# Shaping an antibody Fv against a cell division protein

The target is a cell division protein, or possibly one domain of it.

Target sequence: MTTTELEAFFGTPNKAADFFGVSPEAFYQWRKRPGGLIPKGRAAEAEIRTKGKLVFRPELYNKISRSAA

The site is a patch of helices and adjoining loops that mixes charged side chains, small nonpolar ones and exposed backbone. The binder is an antibody Fv, whose variants are each ranked against the working design, the best one so far.

Starting design: VH: EVQLVESGGGLVQPGGSLRLSCAASGFPFGYFFMNWVRQAPGKGLEWVGEIKKKSDGGTTHYAESVKGRFTISRDDSKNSLYLQMNSLKTEDTAVYYCARNNDLDDGDSGGSFGFDPWGQGTTVTVSS VL: DIVMTQTPLSLSVTPGQPASISCKSSQSLLDSKGVQALNWVLQKPGQSPQRLIYEASNRASGVPDRFSGSGSGTDFTLKISRVEAEDVGVYYCMQGLSLATFGQGTKLEIK

Co-folded model of the target and the binder:
Amino acid sequence: MTTTELEAFFGTPNKAADFFGVSPEAFYQWRKRPGGLIPKGRAAEAEIRTKGKLVFRPELYNKISRSAA
Amino acid sequence: EVQLVESGGGLVQPGGSLRLSCAASGFPFGYFFMNWVRQAPGKGLEWVGEIKKKSDGGTTHYAESVKGRFTISRDDSKNSLYLQMNSLKTEDTAVYYCARNNDLDDGDSGGSFGFDPWGQGTTVTVSS
Amino acid sequence: DIVMTQTPLSLSVTPGQPASISCKSSQSLLDSKGVQALNWVLQKPGQSPQRLIYEASNRASGVPDRFSGSGSGTDFTLKISRVEAEDVGVYYCMQGLSLATFGQGTKLEIK
């Protein structure tokens, strides 16, 4: 789950950060992560709380690890 | 809905033991640090202890007032947090809350986002 | 052990008037990432505590913009620009730098 997907779903970076109860600065740090992927636990949280409208794709986290290798 | 529900409170004599449970729902419990906080009658909030997520070693920390007597544990397969209280004293009389630490630390995304949500609390009375 | 000291411990306010609560810590709450690890928690009568402000100045979801937090280091302030009847309760500051420690609480009442 990328910060781009979250911005599209929630409308703005600030609204996406507010959904997780984190600061906009924390959200900006997520953008800098490999592939723009948010922390795995936040992706899992978003899937549960949006009832699957946002989808946690654990394979994206494994593929990025393999790419970095 | 993100929820925490405490249970297991009751009346116990000094020197006795009691185990509290906290049932979590609506979020991925295993990814979060969890806390116990208590409130004595007519008093303020007092932090009791934390347990880290298992991927960070599942380590626990305690307030000095309960260290050696209280043990926090978790069962991520049951989405449950526990507080084992031994050698209870009258000053342990309180409402006990579980709270989720919203600081989701995965090694490179820090912050101090506080406790959210809190449970409804369960009452422990230690009296002879 | 980080000691958190709140003043005043009790506050009685006419509706529509401002309120201000001070929180002082025994050591700086600035963490290694430049974050002020200071939180405000509200407990309304008969309810569980709820998150109000985090990182000194960020409002939790659903918190009205009449609530504002400020401060840094050891000195922090919670302000309510116009107190409403629903704001009644006990306000706690909490440090999140080293485990957690609460202030004594400030009881807000309506005149």

None of these binders has been made or tested, so all structures and binding effects are predictions. Binder residues carry H: for the heavy chain or L: for the light chain, and target residues have no prefix. Numbering is sequential along each chain.

## CDR-H1 and the start of CDR-H3

Q: H:Gly26, in CDR-H1, only grazes Ile48 and Arg49. What comes of changing H:glycine 26 to glutamate?

A: The change is predicted to be harmless but no help, and the working design stays. H:Glu26 forms a salt bridge with Lys51, perhaps too exposed to water to add much.

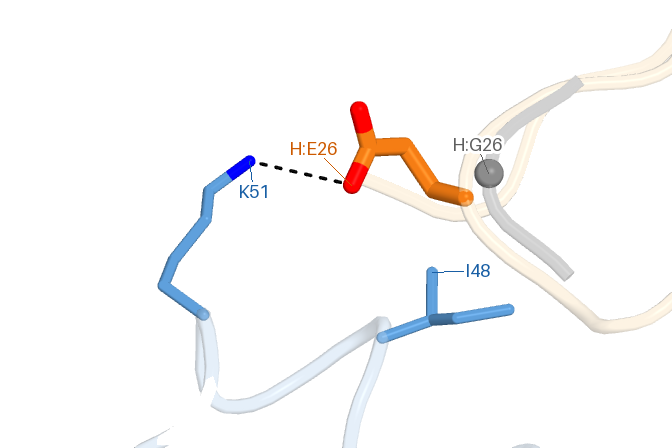
H:glycine 26 to glutamate, with the old residue in gray, the new one in orange and the target's Ile48 and Lys51 in blue. Here and below, any dashes link polar atoms that lie close in one sampled model; a bond that most other predictions lack is treated as absent in the text.

Q: H:Asn102, in CDR-H3, hydrogen-bonds to the backbone of Phe20 and Gly21, and to Arg42 through both its side chain and backbone. How does H:asparagine 102 to aspartate fare?

A: It scores far below the working design, and no reliable pose emerges. Aspartate has a similar shape but lacks the amide that probably donates hydrogen bonds to the target's backbone.

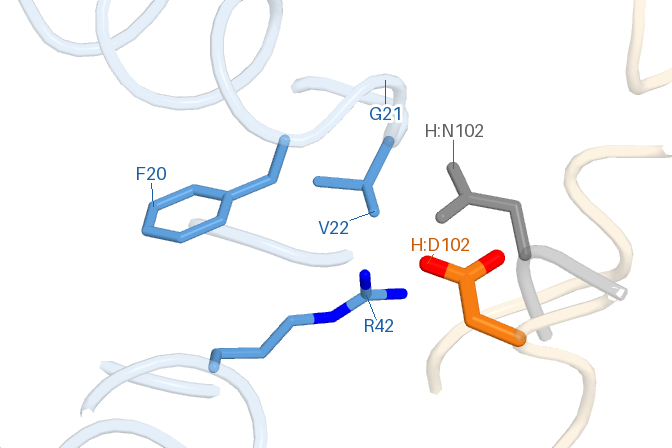
H:asparagine 102 to aspartate, laid onto the earlier pose beside Phe20, Gly21, Val22 and Arg42.

Q: With the same bonds to Phe20, Gly21 and Arg42 in play, what about H:asparagine 102 to lysine?

A: Predicted affinity is far lower, and the binder's placement is uncertain. Lysine can donate hydrogen bonds, but it is probably too long and would bring a positive charge near Arg42.

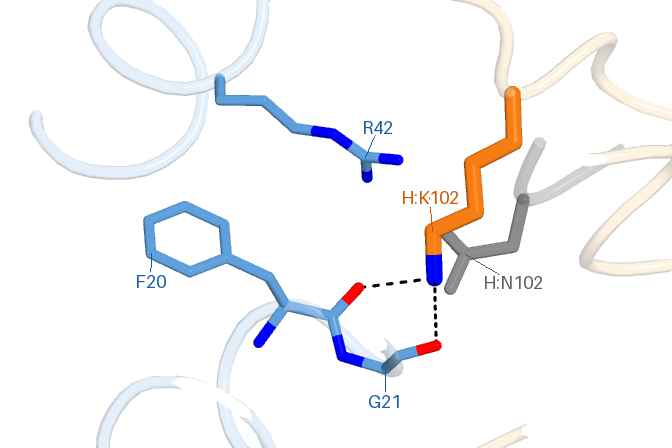
H:asparagine 102 to lysine, with Phe20, Gly21 and Arg42.

## Polar contacts from CDR-L2 and CDR-H3

Q: L:Ser61, in CDR-L2, hydrogen-bonds to Asp18. What does L:serine 61 to arginine do?

A: The modelled interaction gets weaker. L:Arg61 rests against Asp18 without forming a salt bridge and comes close to Arg49. The lost hydrogen bond and the neighbouring positive charge are the likely costs.

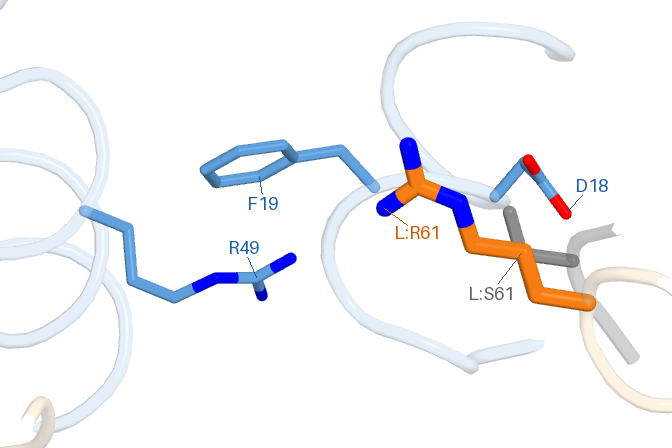
L:serine 61 to arginine, with Asp18, Phe19 and Arg49.

Q: H:Arg100, in CDR-H3, makes a salt bridge with Glu45. How does H:arginine 100 to tyrosine compare?

A: This change is predicted to be very harmful, leaving no trustworthy pose. A neutral ring cannot replace the charge pairing, and it may also fit poorly at the base of the loop.

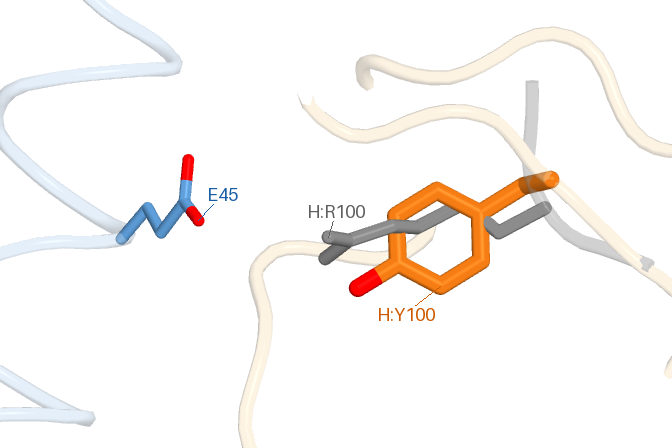
H:arginine 100 to tyrosine, laid onto the earlier pose beside Glu45.

## The body of CDR-H3 and the surrounding loops

Q: H:Ser109, in CDR-H3, brushes Trp30 and Arg33, while L:Asp31, in CDR-L1, has no lasting target contact. What follows from H:serine 109 to tryptophan together with L:aspartate 31 to asparagine?

A: Predicted affinity increases, and both changes enter the working design. H:Trp109 lies against Gln29 and Trp30, while L:Asn31 still has no regular partner. Burial of the large ring is a plausible reason, but this variant cannot separate the two changes.

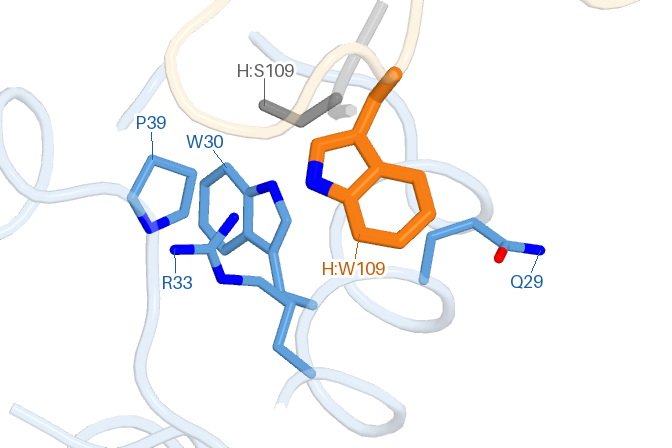
H:serine 109 to tryptophan, with Gln29, Trp30, Arg33 and Pro39.

Q: H:Phe32, in CDR-H1, makes only glancing contact with Arg42 and Glu45. What is the effect of H:phenylalanine 32 to aspartate?

A: The modelled interaction gets much weaker. H:Asp32 holds no stable target contact, H:Leu104 leaves Gly41, and H:Asp106 loses a hydrogen bond to the backbone of Lys40. These losses suggest that the ring helps hold CDR-H3 in place.

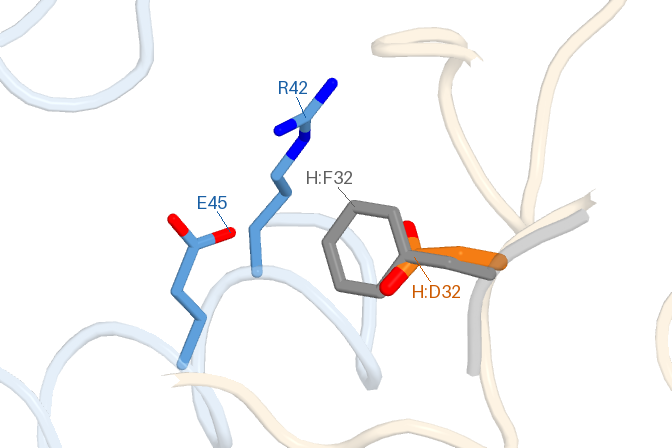
H:phenylalanine 32 to aspartate, with Arg42 and Glu45.

Q: H:Phe113, in CDR-H3, covers Val22 and Ala26. Where does H:phenylalanine 113 to valine rank?

A: It scores far below the working design. Valine reaches Val22 but not Ala26, and H:Asn102 loses its bond to the Gly21 backbone. A smaller nonpolar side chain apparently underfills this spot.

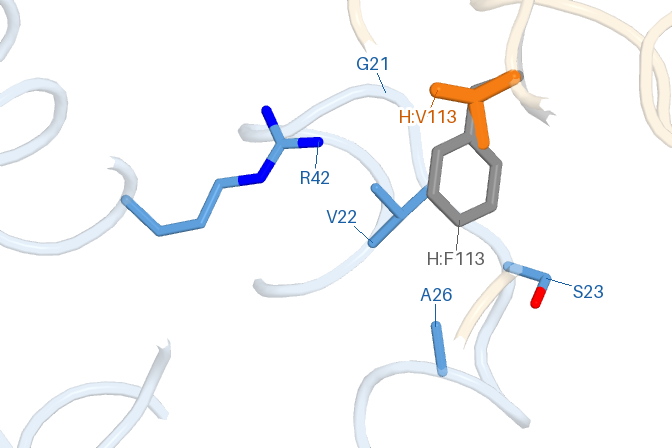
H:phenylalanine 113 to valine, with Gly21, Val22, Ser23, Ala26 and Arg42.

Q: H:Gly26 skims Ile48 and Arg49, and H:Phe113 sits on Val22 and Ala26. What if H:glycine 26 to proline is paired with H:phenylalanine 113 to glycine?

A: Predicted affinity decreases sharply. H:Pro26 keeps the same faint contacts, but H:Gly113 holds none. H:Asp106 also stops packing against Pro39, as does the framework's L:Arg51 against Gly21. The valine result points to the missing ring, though proline may contribute.

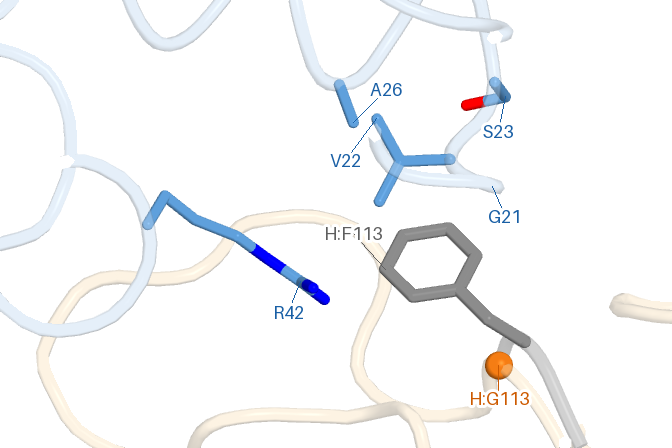
H:phenylalanine 113 to glycine, with Gly21, Val22, Ser23, Ala26 and Arg42.

Q: In the working design, H:Gly107 of CDR-H3 just reaches Arg33, and L:Glu55 of CDR-L2 lightly touches Ser23. How do H:glycine 107 to alanine and L:glutamate 55 to aspartate fare together?

A: The pair is predicted to be very harmful, and no dependable pose results. The loop may need glycine's flexibility, or aspartate may fall short of Ser23, but neither change is isolated here.

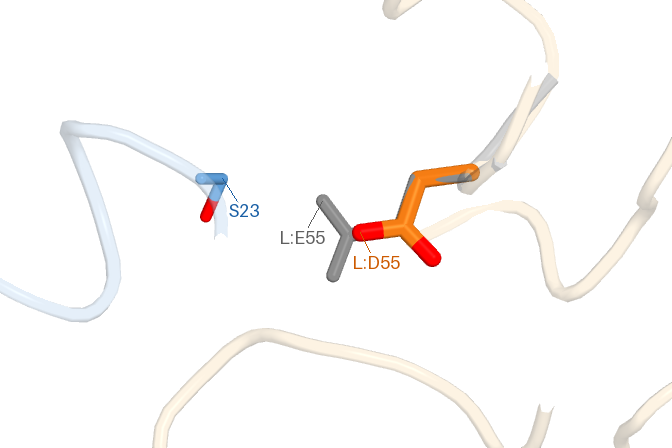
L:glutamate 55 to aspartate, laid onto the earlier pose beside Ser23.

Q: H:Gly114, in CDR-H3, makes no sustained contact with the target. What comes of H:glycine 114 to threonine?

A: The variant scores above the working design and replaces it. H:Thr114 has no lasting target contact either. Elsewhere, H:Asp108 gains a salt bridge with Arg42, H:Asp106 loses its contacts with Pro39 and the Lys40 backbone, and H:Phe113 leaves Val22. Threonine may reshape the loop, but these contacts do not clearly explain the gain.

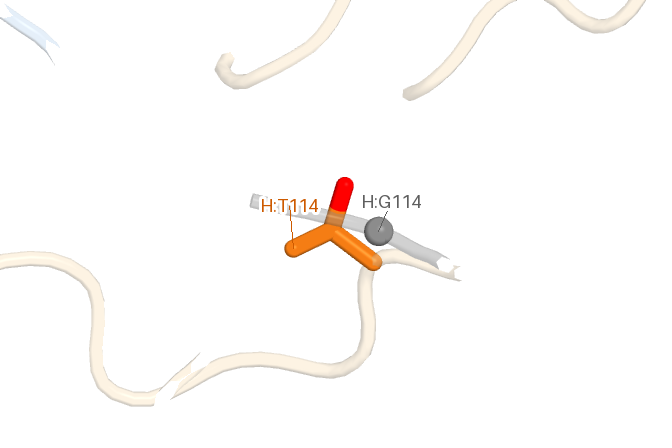
H:glycine 114 to threonine, with no target residue close enough to be drawn.

Q: H:Asp108, in CDR-H3, now has that salt bridge with Arg42. What does H:aspartate 108 to leucine do?

A: The modelled interaction gets stronger, so leucine joins the working design. H:Leu108 settles against Gln29, and H:Trp109 gains a hydrogen bond to Ser23. Together these seem to outweigh the salt bridge, perhaps because charged groups pay heavily for shedding water.

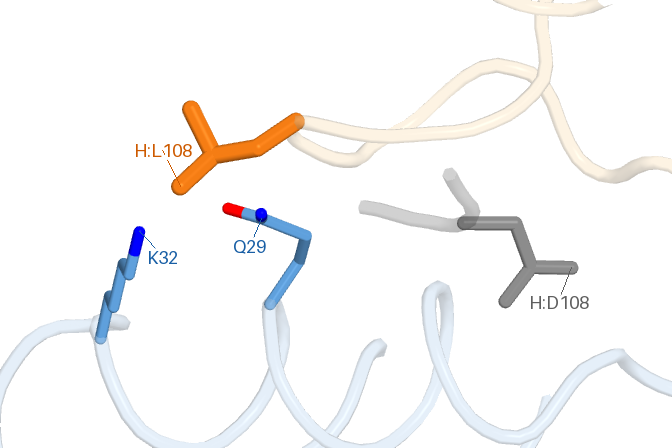
H:aspartate 108 to leucine near Gln29 and Lys32, with the old binder laid onto the new pose.

## Heavy-chain contacts around Gly41 and Arg42

Q: H:Asn102 still bonds to Arg42 and the backbone of Phe20 and Gly21. How does H:asparagine 102 to leucine compare?

A: Predicted affinity is far lower, with no convincing pose. Leucine is close in size, but its side chain makes no hydrogen bonds. Taken with aspartate and lysine, this suggests a need for a compact, neutral amide.

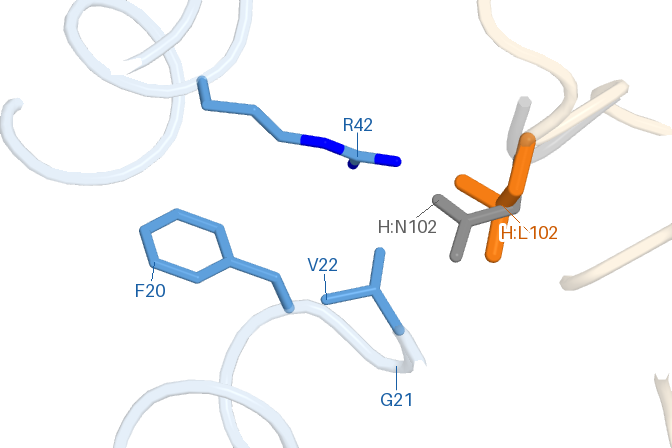
H:asparagine 102 to leucine, laid onto the earlier pose beside Phe20, Gly21, Val22 and Arg42.

Q: H:Tyr31, in CDR-H1, lies across Lys40, Gly41 and Ala44. What follows from H:tyrosine 31 to histidine?

A: The modelled interaction gets much weaker. Histidine keeps Lys40 and Gly41 but misses Ala44. Small target side chains leave this helix face open, and the smaller, more polar ring probably covers it less well.

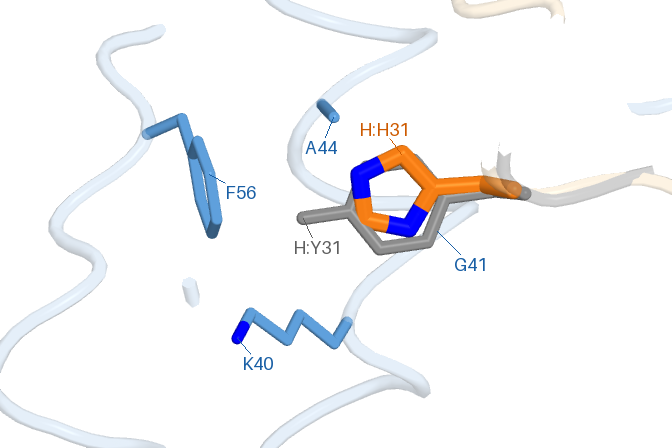
H:tyrosine 31 to histidine, with Lys40, Gly41, Ala44 and Phe56.

Q: H:Leu104, in CDR-H3, nestles against Gly41 and Arg42. Where does H:leucine 104 to tyrosine rank?

A: It scores below the working design. Tyrosine only grazes Arg42, and H:Trp109 loses its bond to Ser23. H:Phe32 now presses on Arg42, while H:Arg100 gains a salt bridge with Glu45 but nears the like-charged Arg42. The larger ring probably fits poorly and shifts its neighbours.

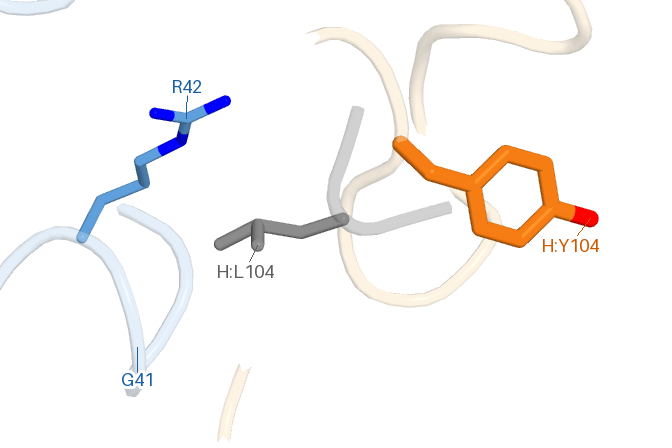
H:leucine 104 to tyrosine, with Gly41 and Arg42.

Q: H:Phe32 brushes Arg42 and Glu45, while H:Trp109 bonds to Ser23 and rests on Glu25, Ala26 and Gln29. What about H:phenylalanine 32 to lysine with H:tryptophan 109 to asparagine?

A: Predicted affinity decreases steeply, and the binder cannot be placed with confidence. Losing either ring could be responsible, one for its possible support of CDR-H3 and the other for its broad target contact.

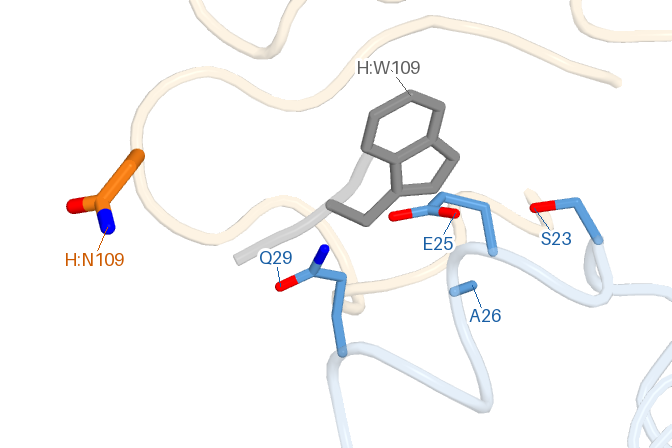
H:tryptophan 109 to asparagine, laid onto the earlier pose beside Ser23, Glu25, Ala26 and Gln29.

## The whole interface

The best design carries H:serine 109 to tryptophan, L:aspartate 31 to asparagine, H:glycine 114 to threonine and H:aspartate 108 to leucine. Its predicted affinity is far higher than the starting design's, and its interface is modelled with confidence.

Final design: VH: EVQLVESGGGLVQPGGSLRLSCAASGFPFGYFFMNWVRQAPGKGLEWVGEIKKKSDGGTTHYAESVKGRFTISRDDSKNSLYLQMNSLKTEDTAVYYCARNNDLDDGLWGGSFTFDPWGQGTTVTVSS VL: DIVMTQTPLSLSVTPGQPASISCKSSQSLLNSKGVQALNWVLQKPGQSPQRLIYEASNRASGVPDRFSGSGSGTDFTLKISRVEAEDVGVYYCMQGLSLATFGQGTKLEIK

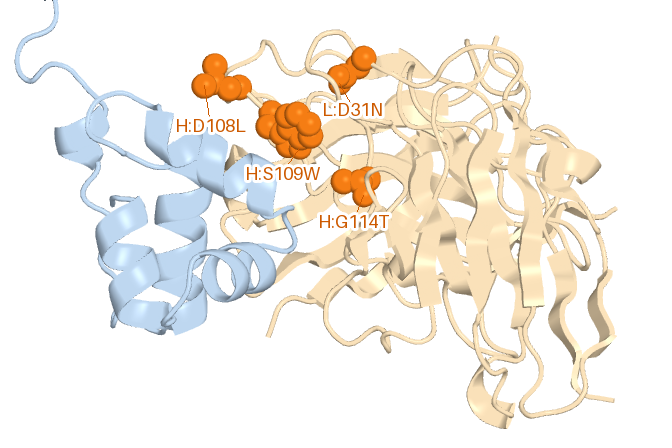
The final complex, with the target in pale blue, the binder in pale orange and the side chains that differ from the start as orange spheres.

The predictions favor a precise polar anchor surrounded by well-fitted packing. The anchor is the amide of H:Asn102, bonded to Arg42 and the backbone of Phe20 and Gly21. Around Gly41, they favor a large aromatic ring at H:Tyr31 and a branched aliphatic side chain at H:Leu104. Near Gln29, they favor nonpolar bulk at H:Leu108 and probably H:Trp109, which is never changed alone.

The light chain adds hydrogen bonds from L:Arg51, L:Tyr54 and L:Glu55 to the stretch from Gly21 to Ser23, and from the small, polar L:Ser61 to Asp18. H:Val2 and H:Pro28 cover the helix from Ala44 to Arg49, though no variant probes them.

The predictions also favor H:Phe32, H:Arg100, H:Phe113 and H:Thr114, although none is among the final design's main contacts, so a residue that touches little is not necessarily free to change. They argue against charged or nonpolar replacements for the anchor, smaller side chains in place of the aromatic rings, a bulky ring at H:Leu104, and added positive charge beside Arg49.